# Fitting an antibody to a helical face of an EthD protein

How can an antibody grip a surface where oily side chains lie among charges of both signs? That was the problem posed by a largely helical site on a bacterial EthD domain-containing protein. Covering nonpolar surface is generally favorable, but covering a charge strips away its water, a cost that a well-placed partner must repay.

The target was: MFTMMTVIRKKPEITTEDFRRFMEFDYGPTYVGLPETREYIQHYLSDVMTDGAELPIDAIVKISFDSKEEMMKALQADSYKKAAKMREEFMRETSVGIHSAVVDKTLRLV

The starting antibody Fv was: VH: QVQLQQSGPELVKPGASVKISCKASGYSLTLFDMSWVKQRPGEGPEWIGRIDPFEDKISSTGKFKDKATLTADKSSNTAYIHLSSLTSEDSAVYFCARVTGLELLLYWGQGTTLTVSS VL: DIQMTQSPASLSASVGEAVTITCRLSENTKDNLAWYQQKQGKSPQLLVYRASNLLEGVPSRFSGSGSGTQFSLKINSLQPEDFGTYYCQHSSKDPFTFGGGTKLEIK

This is the structural model for those sequences.
């Protein structure tokens, strides 16, 4: 199982309501529709920020594939190319907005 | 904020043609299909068809094949419906509605009233 | 084309009552069934999608149910703002089609 977590921050001109509609109805289907996708979960967040620490996180997304090779195959799909364009329109740029990481280990302690 | 702004009401004579616009804001028109819906007074909505602005592909009902032409202008982020050979049966409100990734009509224009009158 | 039979065509009810609207389809749409509310002079507004999912912001007194070829919209404890016309719609294939509508009026 090859799993990634992505932190997402919306563009400031987009409301939380509009962003969540976009994530559910437009963005999510581009990944759920990939034949390689094994798990896809969106977490919508309401953040409590300490003063001046960091910008609010609007969503965290988990996606899983059978392997890194299957993930790389999925990135060639037209729907993924549409998802990339959607990110440019609705999300802050990677320097402040999108951070993706591989999940090396998951521990369930309860 | 996805918004669809349609052109204003039209009053035209039988036999004329009309072009109704639907300007999209809050997203690039090329990302999703645009559909059009006709609604006569006191009647339910009737789906006309859709255009895929990315592939310039149109799907419409046979009823509207010779009546309605769907186009999109990517540079102005605007979709159009062109209605030809107008009769009183074409008098209706026309809506644009964007098709979402779940195949839903979530975002609608405000409607354009077309009146065909002698 | 998928034919959609919506019933009743009109319905009179009092504030606080519960009502149920039904939609029967000529073929199975795999639950790609939506419900819309339309106020006079306005565009249709999505309430329920995929038969039972309530759009965020729609009051919880609305609920959708059903599967296969028969679906229902239920409104519990009607409020004054719920009066208008309701439509079912499928989107499983082109063309999309709408039901004939149910006009919900104050008794």
């Amino acid at each position: 199982m090859f799993t990634m977590m992505t932190v997402i921050r919306k563009k400031p001109e987009i409301t939380t309501e509009d962003f969540r509609r976009f994530m559910e109805f437009d963005y999510g289907p581009t990944y759920v529709g990939l034949p390689e996708t094994r798990e896809y979960i969106q977490h919508y967040l309401s953040d409590v920020m300490t003063d001046g620490a960091e910008l609010p996180i609007d969503a965290i997304v988990k996606i899983s594939f059978d392997s890194k090779e299957e993930m790389m195959k999925a990135l060639q799909a037209d729907s993924y190319k549409k998802a990339a364009k959607m990110r440019e329109e609705f999300m802050r740029e990677t320097s402040v907005g999108i951070h993706s990481a591989v999940v090396d280990k998951t521990l369930r302690l309860v | 904020q996805v918004q669809l702004q349609q052109s204003g009401p039209e009053l035209v004579k039988p036999g004329a043609s009309v072009k109704i616009s639907c300007k999209a804001s809050g997203y690039s028109l090329t990302l999703f299909d645009m559909s059009w819906v006709k609604q006569r007074p006191g009647e339910g909505p009737e789906w006309i068809g859709r255009i895929d602005p990315f592939e310039d592909k149109i799907s419409s009902t046979g009823k509207f094949k010779d009546k309605a032409t769907l186009t999109a202008d990517k540079s102005s982020n605007t979709a159009y419906i062109h209605l030809s050979s107008l009769t009183s049966e074409d008098s209706a409100v026309y809506f644009c509605a964007r098709v979402t990734g779940l195949e839903l009509l979530l975002y609608w224009g405000q409607g354009t009233t077309l009146t065909v009158s002698s | 084309d998928i034919q959609m039979t919506q019933s009743p065509a009109s319905l009179s009810a009092s504030v606080g009552e519960a009502v149920t609207i039904t939609c029967r389809l000529s073929e199975n749409t795999k639950d790609n069934l939506a419900w819309y509310q339309q106020k006079q002079g306005k565009s249709p507004q999505l309430l329920v999608y995929r038969a039972s999912n309530l759009l965020e912001g729609v009051p919880s007194r609305f609920s959708g149910s059903g599967s296969g070829t028969q679906f229902s919209l239920k409104i519990n404890s009607l409020q004054p703002e719920d009066f208008g016309t309701y439509y079912c719609q499928h989107s499983s294939k082109d063309p999309f089609t709408f039901g004939g509508g149910t006009k919900l009026e104050i008794k």

Numbering ran sequentially along each chain, and we will call antibody residues heavy or light. All structures and outcomes came from computation, and none was measured.

In the starting model, heavy T100, L102 and L106, along with heavy L104 and light Y49 and L55, surrounded target F25. Heavy R98 formed a salt bridge with target D26, while heavy L31 and F32 leaned on target M86. Each round was compared with the baseline, the best design up to that point.

## Round 1: heavy Y27F

Heavy Y27F, in CDR-H1, was superior by the score and became the baseline. Both rings merely grazed target E89 and F90, so local contacts did not explain the gain. Elsewhere, target K82 acquired a backbone hydrogen bond with heavy L31 and packing from heavy F54, perhaps because the loops settled differently.

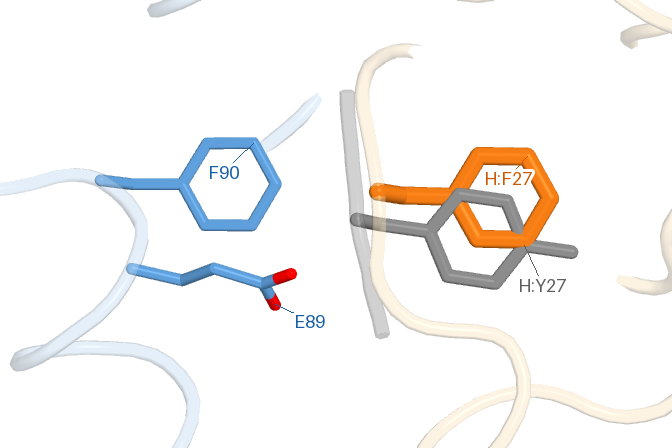
Heavy Y27F, with the old side chain in gray, the new one in orange, and target E89 and F90 in blue. These views use one predicted model apiece and draw its polar contacts as dashes; the description keeps to bonds found in a majority of the models.

## Round 2: heavy L102Y

In CDR-H3, heavy L102Y left the score about level and was not kept. Tyrosine still rested on target P29, but lost leucine's packing and backbone hydrogen bond with target F25, and heavy G101 lost its bond to target D26. The contacts did not explain why this was tolerated.

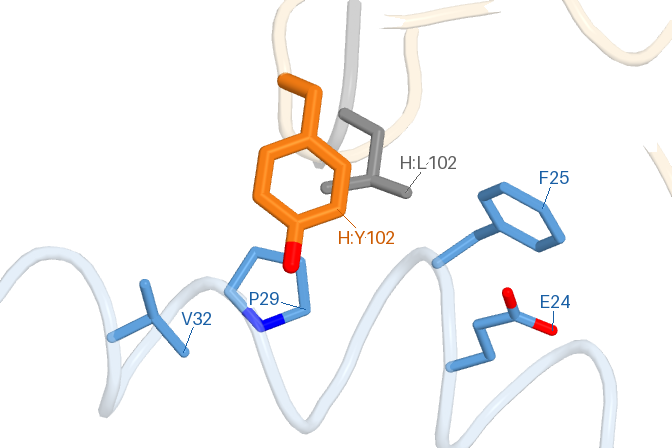
Heavy L102Y beside target F25 and P29.

## Round 3: heavy G101E

The predicted effect of heavy G101E, also in CDR-H3, was positive. Glutamate preserved glycine's backbone hydrogen bonds to target F25 and D26, and added packing against target D26, P29, K82 and M86, plus a salt bridge to that lysine. Its methylenes probably filled open space while carrying the charge to a partner. The mutation was carried forward.

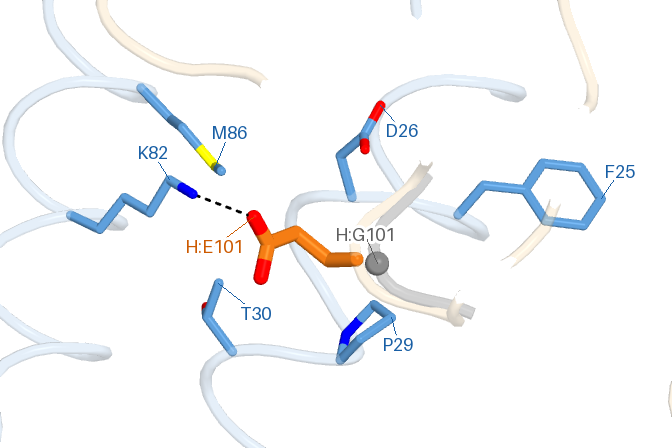
Heavy G101E among target F25, D26, P29, K82 and M86.

## Round 4: light S92E

Light S92E, in CDR-L3, had essentially no predicted effect, and the baseline stood. Neither residue made lasting contact with the target, so the new charge presumably had nothing to pair with.

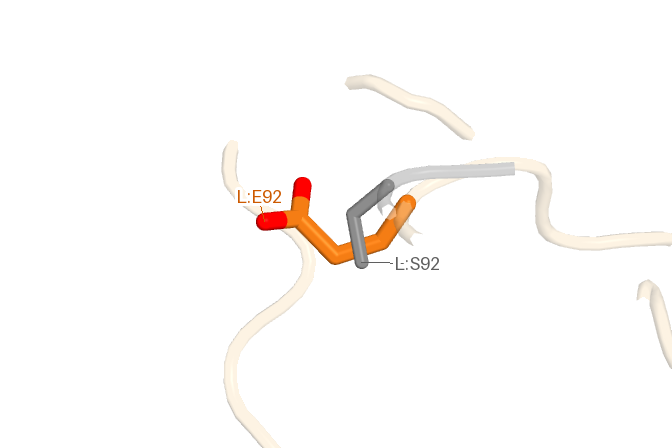
Light S92E, with no target residue near enough to draw.

## Round 5: heavy F54K

The score hardly moved with heavy F54K in CDR-H2, and phenylalanine stayed. The ring had lain against target K82, whereas lysine found no stable contact. That packing was apparently dispensable.

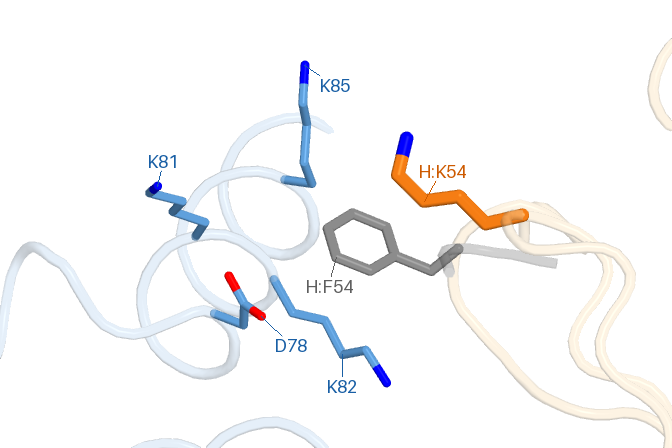
Heavy F54K near target K81, K82 and K85.

## Round 6: heavy L31N, F32Y, F54Q and T100E

Together, heavy L31N, F32Y, F54Q and T100E were expected to give a far weaker binder, and were discarded. The original residues, spread over all three heavy loops, had touched target F25, D26, K82, K85, M86 and F90. The variant could not be placed reliably on the target. Making so much of the contact surface more polar may have been too costly, but no single mutation could be blamed.

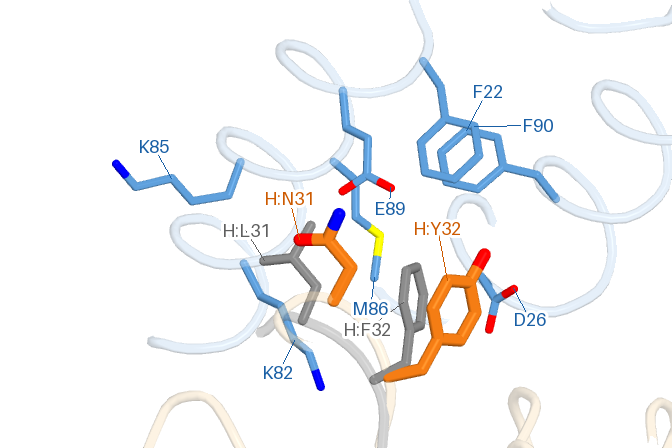
Heavy F32Y and L31N laid onto the earlier design's pose, near target D26, K85, M86 and F90.

## Round 7: heavy L31Y

Heavy L31Y, in CDR-H1, proved inferior by the score. Leucine had packed against target K85 and M86 and made a backbone hydrogen bond to target K82. Tyrosine touched target K85 and E89 instead, suggesting that the larger ring could not nestle against the methionine. Leucine was retained.

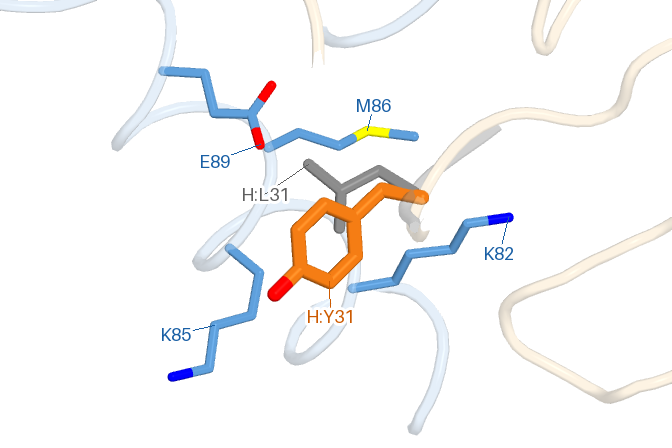
Heavy L31Y with target K82, K85, M86 and E89.

## Round 8: heavy F32D

Next door, heavy F32D had a strongly negative predicted effect and was dropped. Phenylalanine had spanned target D26, M86 and F90. Aspartate surrendered that packing and brought a negative charge close to target D26, probably adding repulsion to the loss.

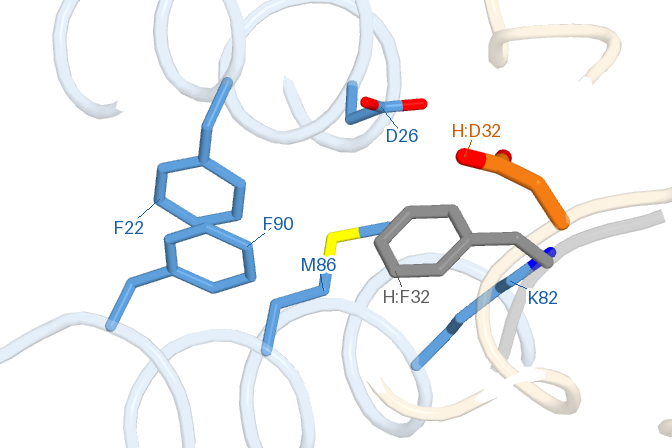
Heavy F32D facing target D26, M86 and F90.

## Round 9: heavy L106S

Heavy L106S, in CDR-H3, was far inferior by the score, so leucine remained. It had pressed on target F25, while serine only brushed that ring and target R21. A small polar group likely left the ring poorly covered, and new contacts from heavy V2 and Y107 to target D18 did not compensate.

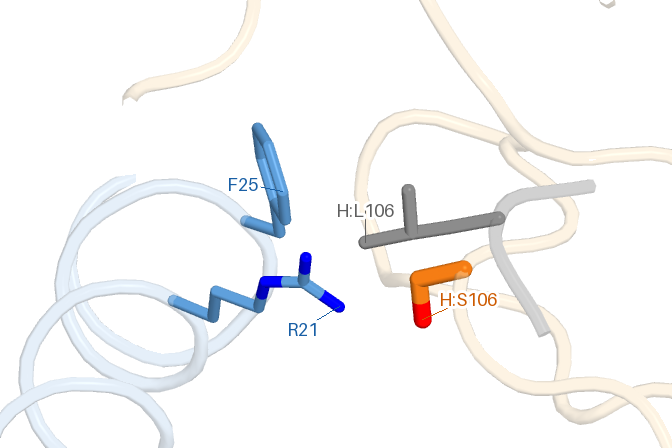
Heavy L106S beside target R21 and F25.

## Round 10: heavy L102Y

Tried again on the baseline containing heavy E101, heavy L102Y was expected to be a much weaker binder and was rejected. Tyrosine kept the packing on target F25 and P29 but lost the backbone hydrogen bond, and heavy E101 stopped packing against target K82 and M86. A mutation that had been neutral in round 2 may have become costly because it now had a neighboring side chain to disturb.

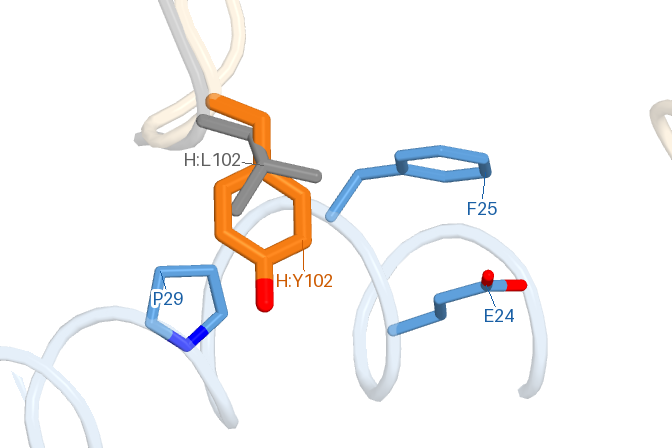
Heavy L102Y with target E24, F25 and P29.

## Round 11: heavy R98W

For heavy R98W, at the base of CDR-H3, the predicted effect was negative, and arginine stayed. Tryptophan lost the salt bridge to target D26 and held no contact of its own. Heavy E101 also now sat close to that like charge, so arginine may have helped balance an acidic cluster.

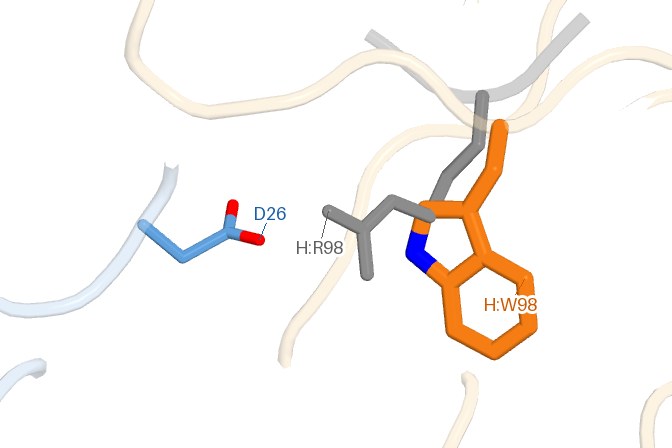
Heavy R98W and target D26.

## Round 12: heavy F32K

Heavy F32K was markedly inferior by the score and was set aside. Lysine still lay against target D26, but the ring's contacts with target M86 and F90 vanished. With large losses for both charges, this CDR-H1 position seemed to depend on broad nonpolar packing.

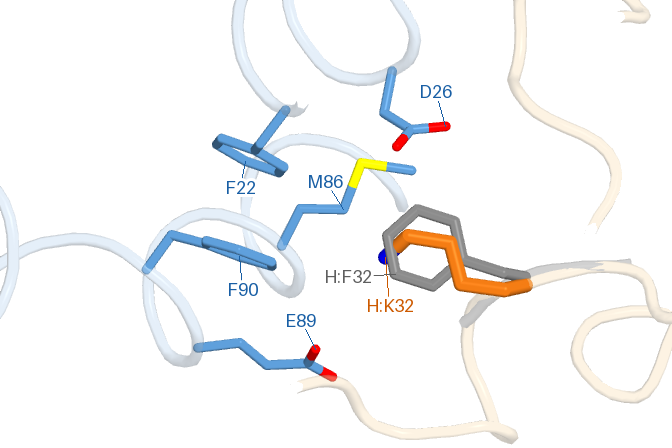
Heavy F32K near target D26, M86 and F90.

## Round 13: heavy G26L, F27Y, D33S and D52E

Combining heavy G26L, F27Y, D33S and D52E gave a design expected to be a stronger binder, and all four entered the baseline. In CDR-H1, two marginal positions became engaged: heavy L26 reached target I14, D18 and F90, and the restored heavy Y27 settled on target F22 and F90. Heavy D33 had skimmed target K82, but neither heavy S33 nor heavy E52, in CDR-H2, held a contact.

Elsewhere, heavy E55 gained a salt bridge to target K82, while heavy S28 and L31 lost backbone hydrogen bonds and heavy E101 neared the like charge of target D26. Wider nonpolar coverage and the new bridge plausibly outweighed these costs, though no mutation's share was isolated.

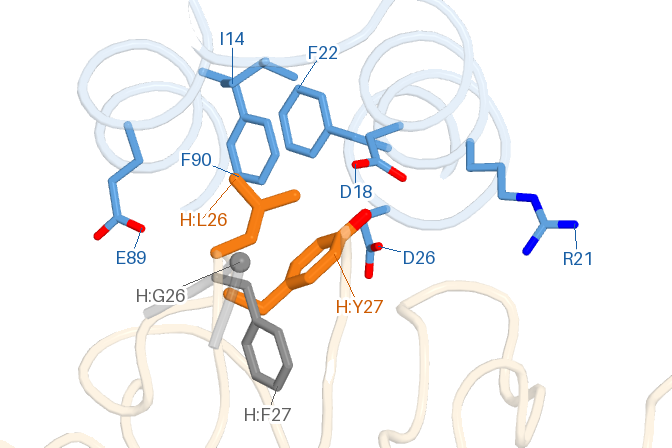
Heavy F27Y and G26L with target I14, D18, F22 and F90.

## Round 14: heavy Y27K

The predicted effect of heavy Y27K was negative, and tyrosine was kept. Lysine exchanged packing on target F22 and F90 for a backbone hydrogen bond to target E89. Although heavy S28 and L31 recovered their backbone bonds, an aromatic ring appeared to suit this part of CDR-H1 better.

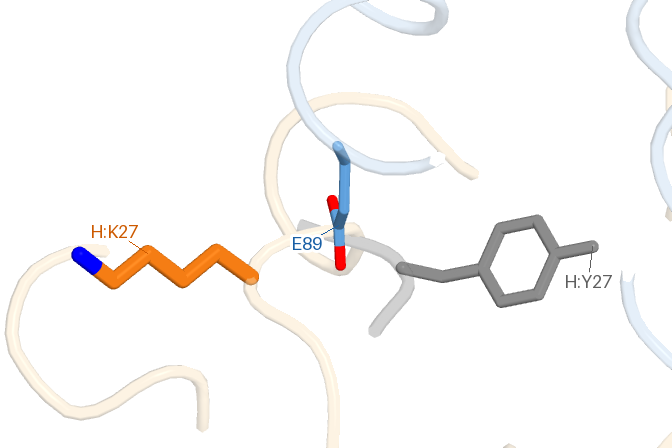
Heavy Y27K near target E89, with the old binder laid onto the new pose.

## Round 15: heavy L31F

With heavy L31F, the antibody was expected to be a weaker binder, so the baseline held. Like tyrosine before it, phenylalanine touched target K85 and E89 but missed M86. Heavy L26 also lost its packing. Two rings with the same shortcoming pointed to shape as the likely problem.

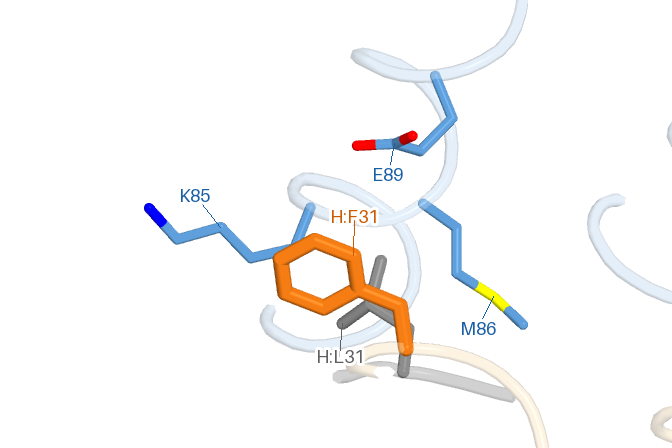
Heavy L31F beside target K85, M86 and E89.

## Round 16: heavy F54Q

Heavy F54Q roughly tied with the baseline by the score and was not adopted. Glutamine gave up the ring's packing on target K81, K82 and K85, again suggesting a tolerant CDR-H2 position. Heavy L26 lost its contacts here too, which cautioned against crediting that leucine alone for round 13.

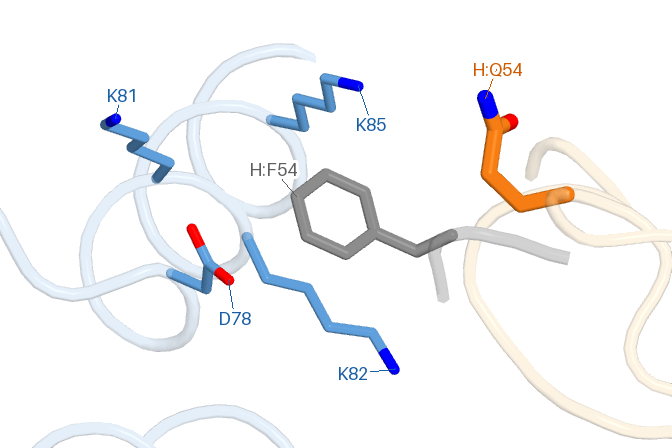
Heavy F54Q with target D78, K81, K82 and K85.

## Round 17: heavy E101D

Shortening a CDR-H3 side chain through heavy E101D was inferior by the score, and glutamate remained. Aspartate kept the backbone hydrogen bonds and the salt bridge, yet no longer packed against target K82 and M86. Heavy L26 also lost some packing. Reach, as well as charge, seemed to matter.

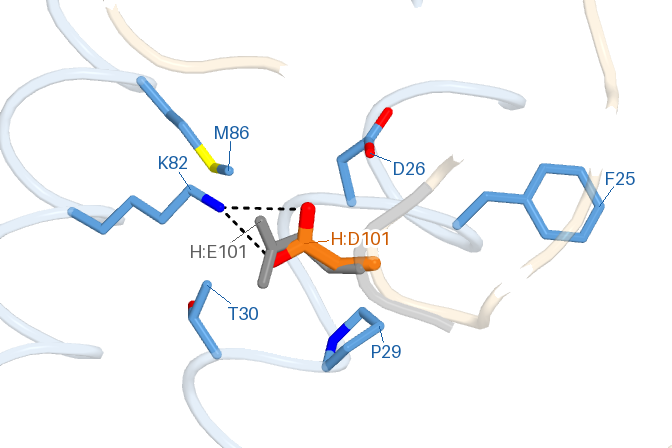
Heavy E101D among target F25, D26, P29, K82 and M86.

## Round 18: heavy L26V, Y27N and R98S with light Y49F

Heavy L26V, Y27N and R98S with light Y49F had a negative predicted effect, and none was kept. Heavy V26 fell out of contact, heavy N27 held target F90 but not F22, and heavy S98 lacked the bridge to target D26. In the framework, light F49 still covered target F25 but had no hydroxyl to bond with target E24. Any of these losses could have contributed.

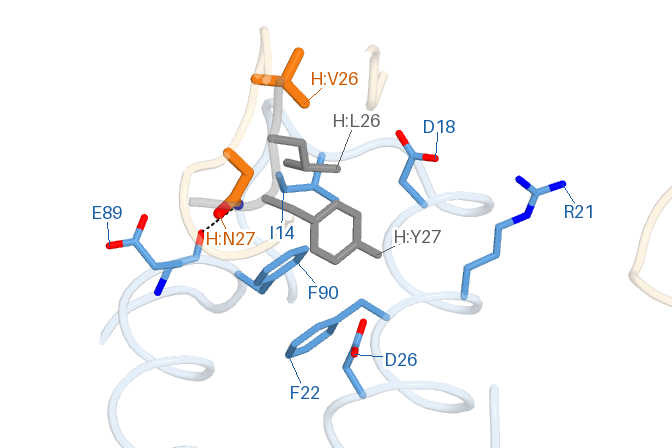
Heavy Y27N and L26V near target I14, D18, F22 and F90.

## The resulting design and the target's preferences

The best design came from round 13 and was far superior to the start by the score, with a confidently predicted interface. It carried heavy G26L, D33S, D52E and G101E, with heavy position 27 back at tyrosine.

Its sequence was: VH: QVQLQQSGPELVKPGASVKISCKASLYSLTLFSMSWVKQRPGEGPEWIGRIEPFEDKISSTGKFKDKATLTADKSSNTAYIHLSSLTSEDSAVYFCARVTELELLLYWGQGTTLTVSS VL: DIQMTQSPASLSASVGEAVTITCRLSENTKDNLAWYQQKQGKSPQLLVYRASNLLEGVPSRFSGSGSGTQFSLKINSLQPEDFGTYYCQHSSKDPFTFGGGTKLEIK

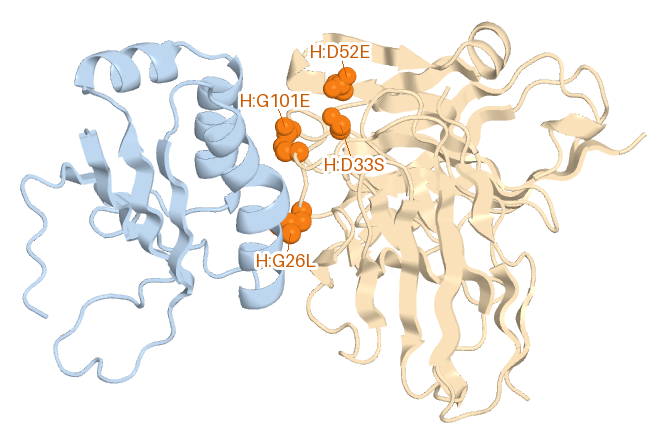
The whole final complex, with the target in pale blue, the binder in pale orange, and side chains that differ from the start as orange spheres.

So what did this target want? The predictions favored nonpolar cover in two places. Target F25 called for a hydrophobic cluster, with heavy L106 and, once heavy E101 was present, heavy L102 kept as leucines. The patch of target F22, M86 and F90 suited phenylalanine at heavy 32, leucine at heavy 31 and an aromatic ring at heavy 27. Leucine at heavy 26 extended that cover, though its own contribution remained uncertain.

The predictions also favored charges that reached a partner: arginine at heavy 98 for target D26, and glutamate at heavy 101, long enough both to pair with target K82 and to lie against M86. Heavy 54 and light 92 were indifferent to the mutations tried. The changes to avoid, by these predictions, were charge at heavy 32, lysine at heavy 27, rings at heavy 31, tyrosine at heavy 102 beside the glutamate, a shorter acid at heavy 101 and a small polar residue at heavy 106.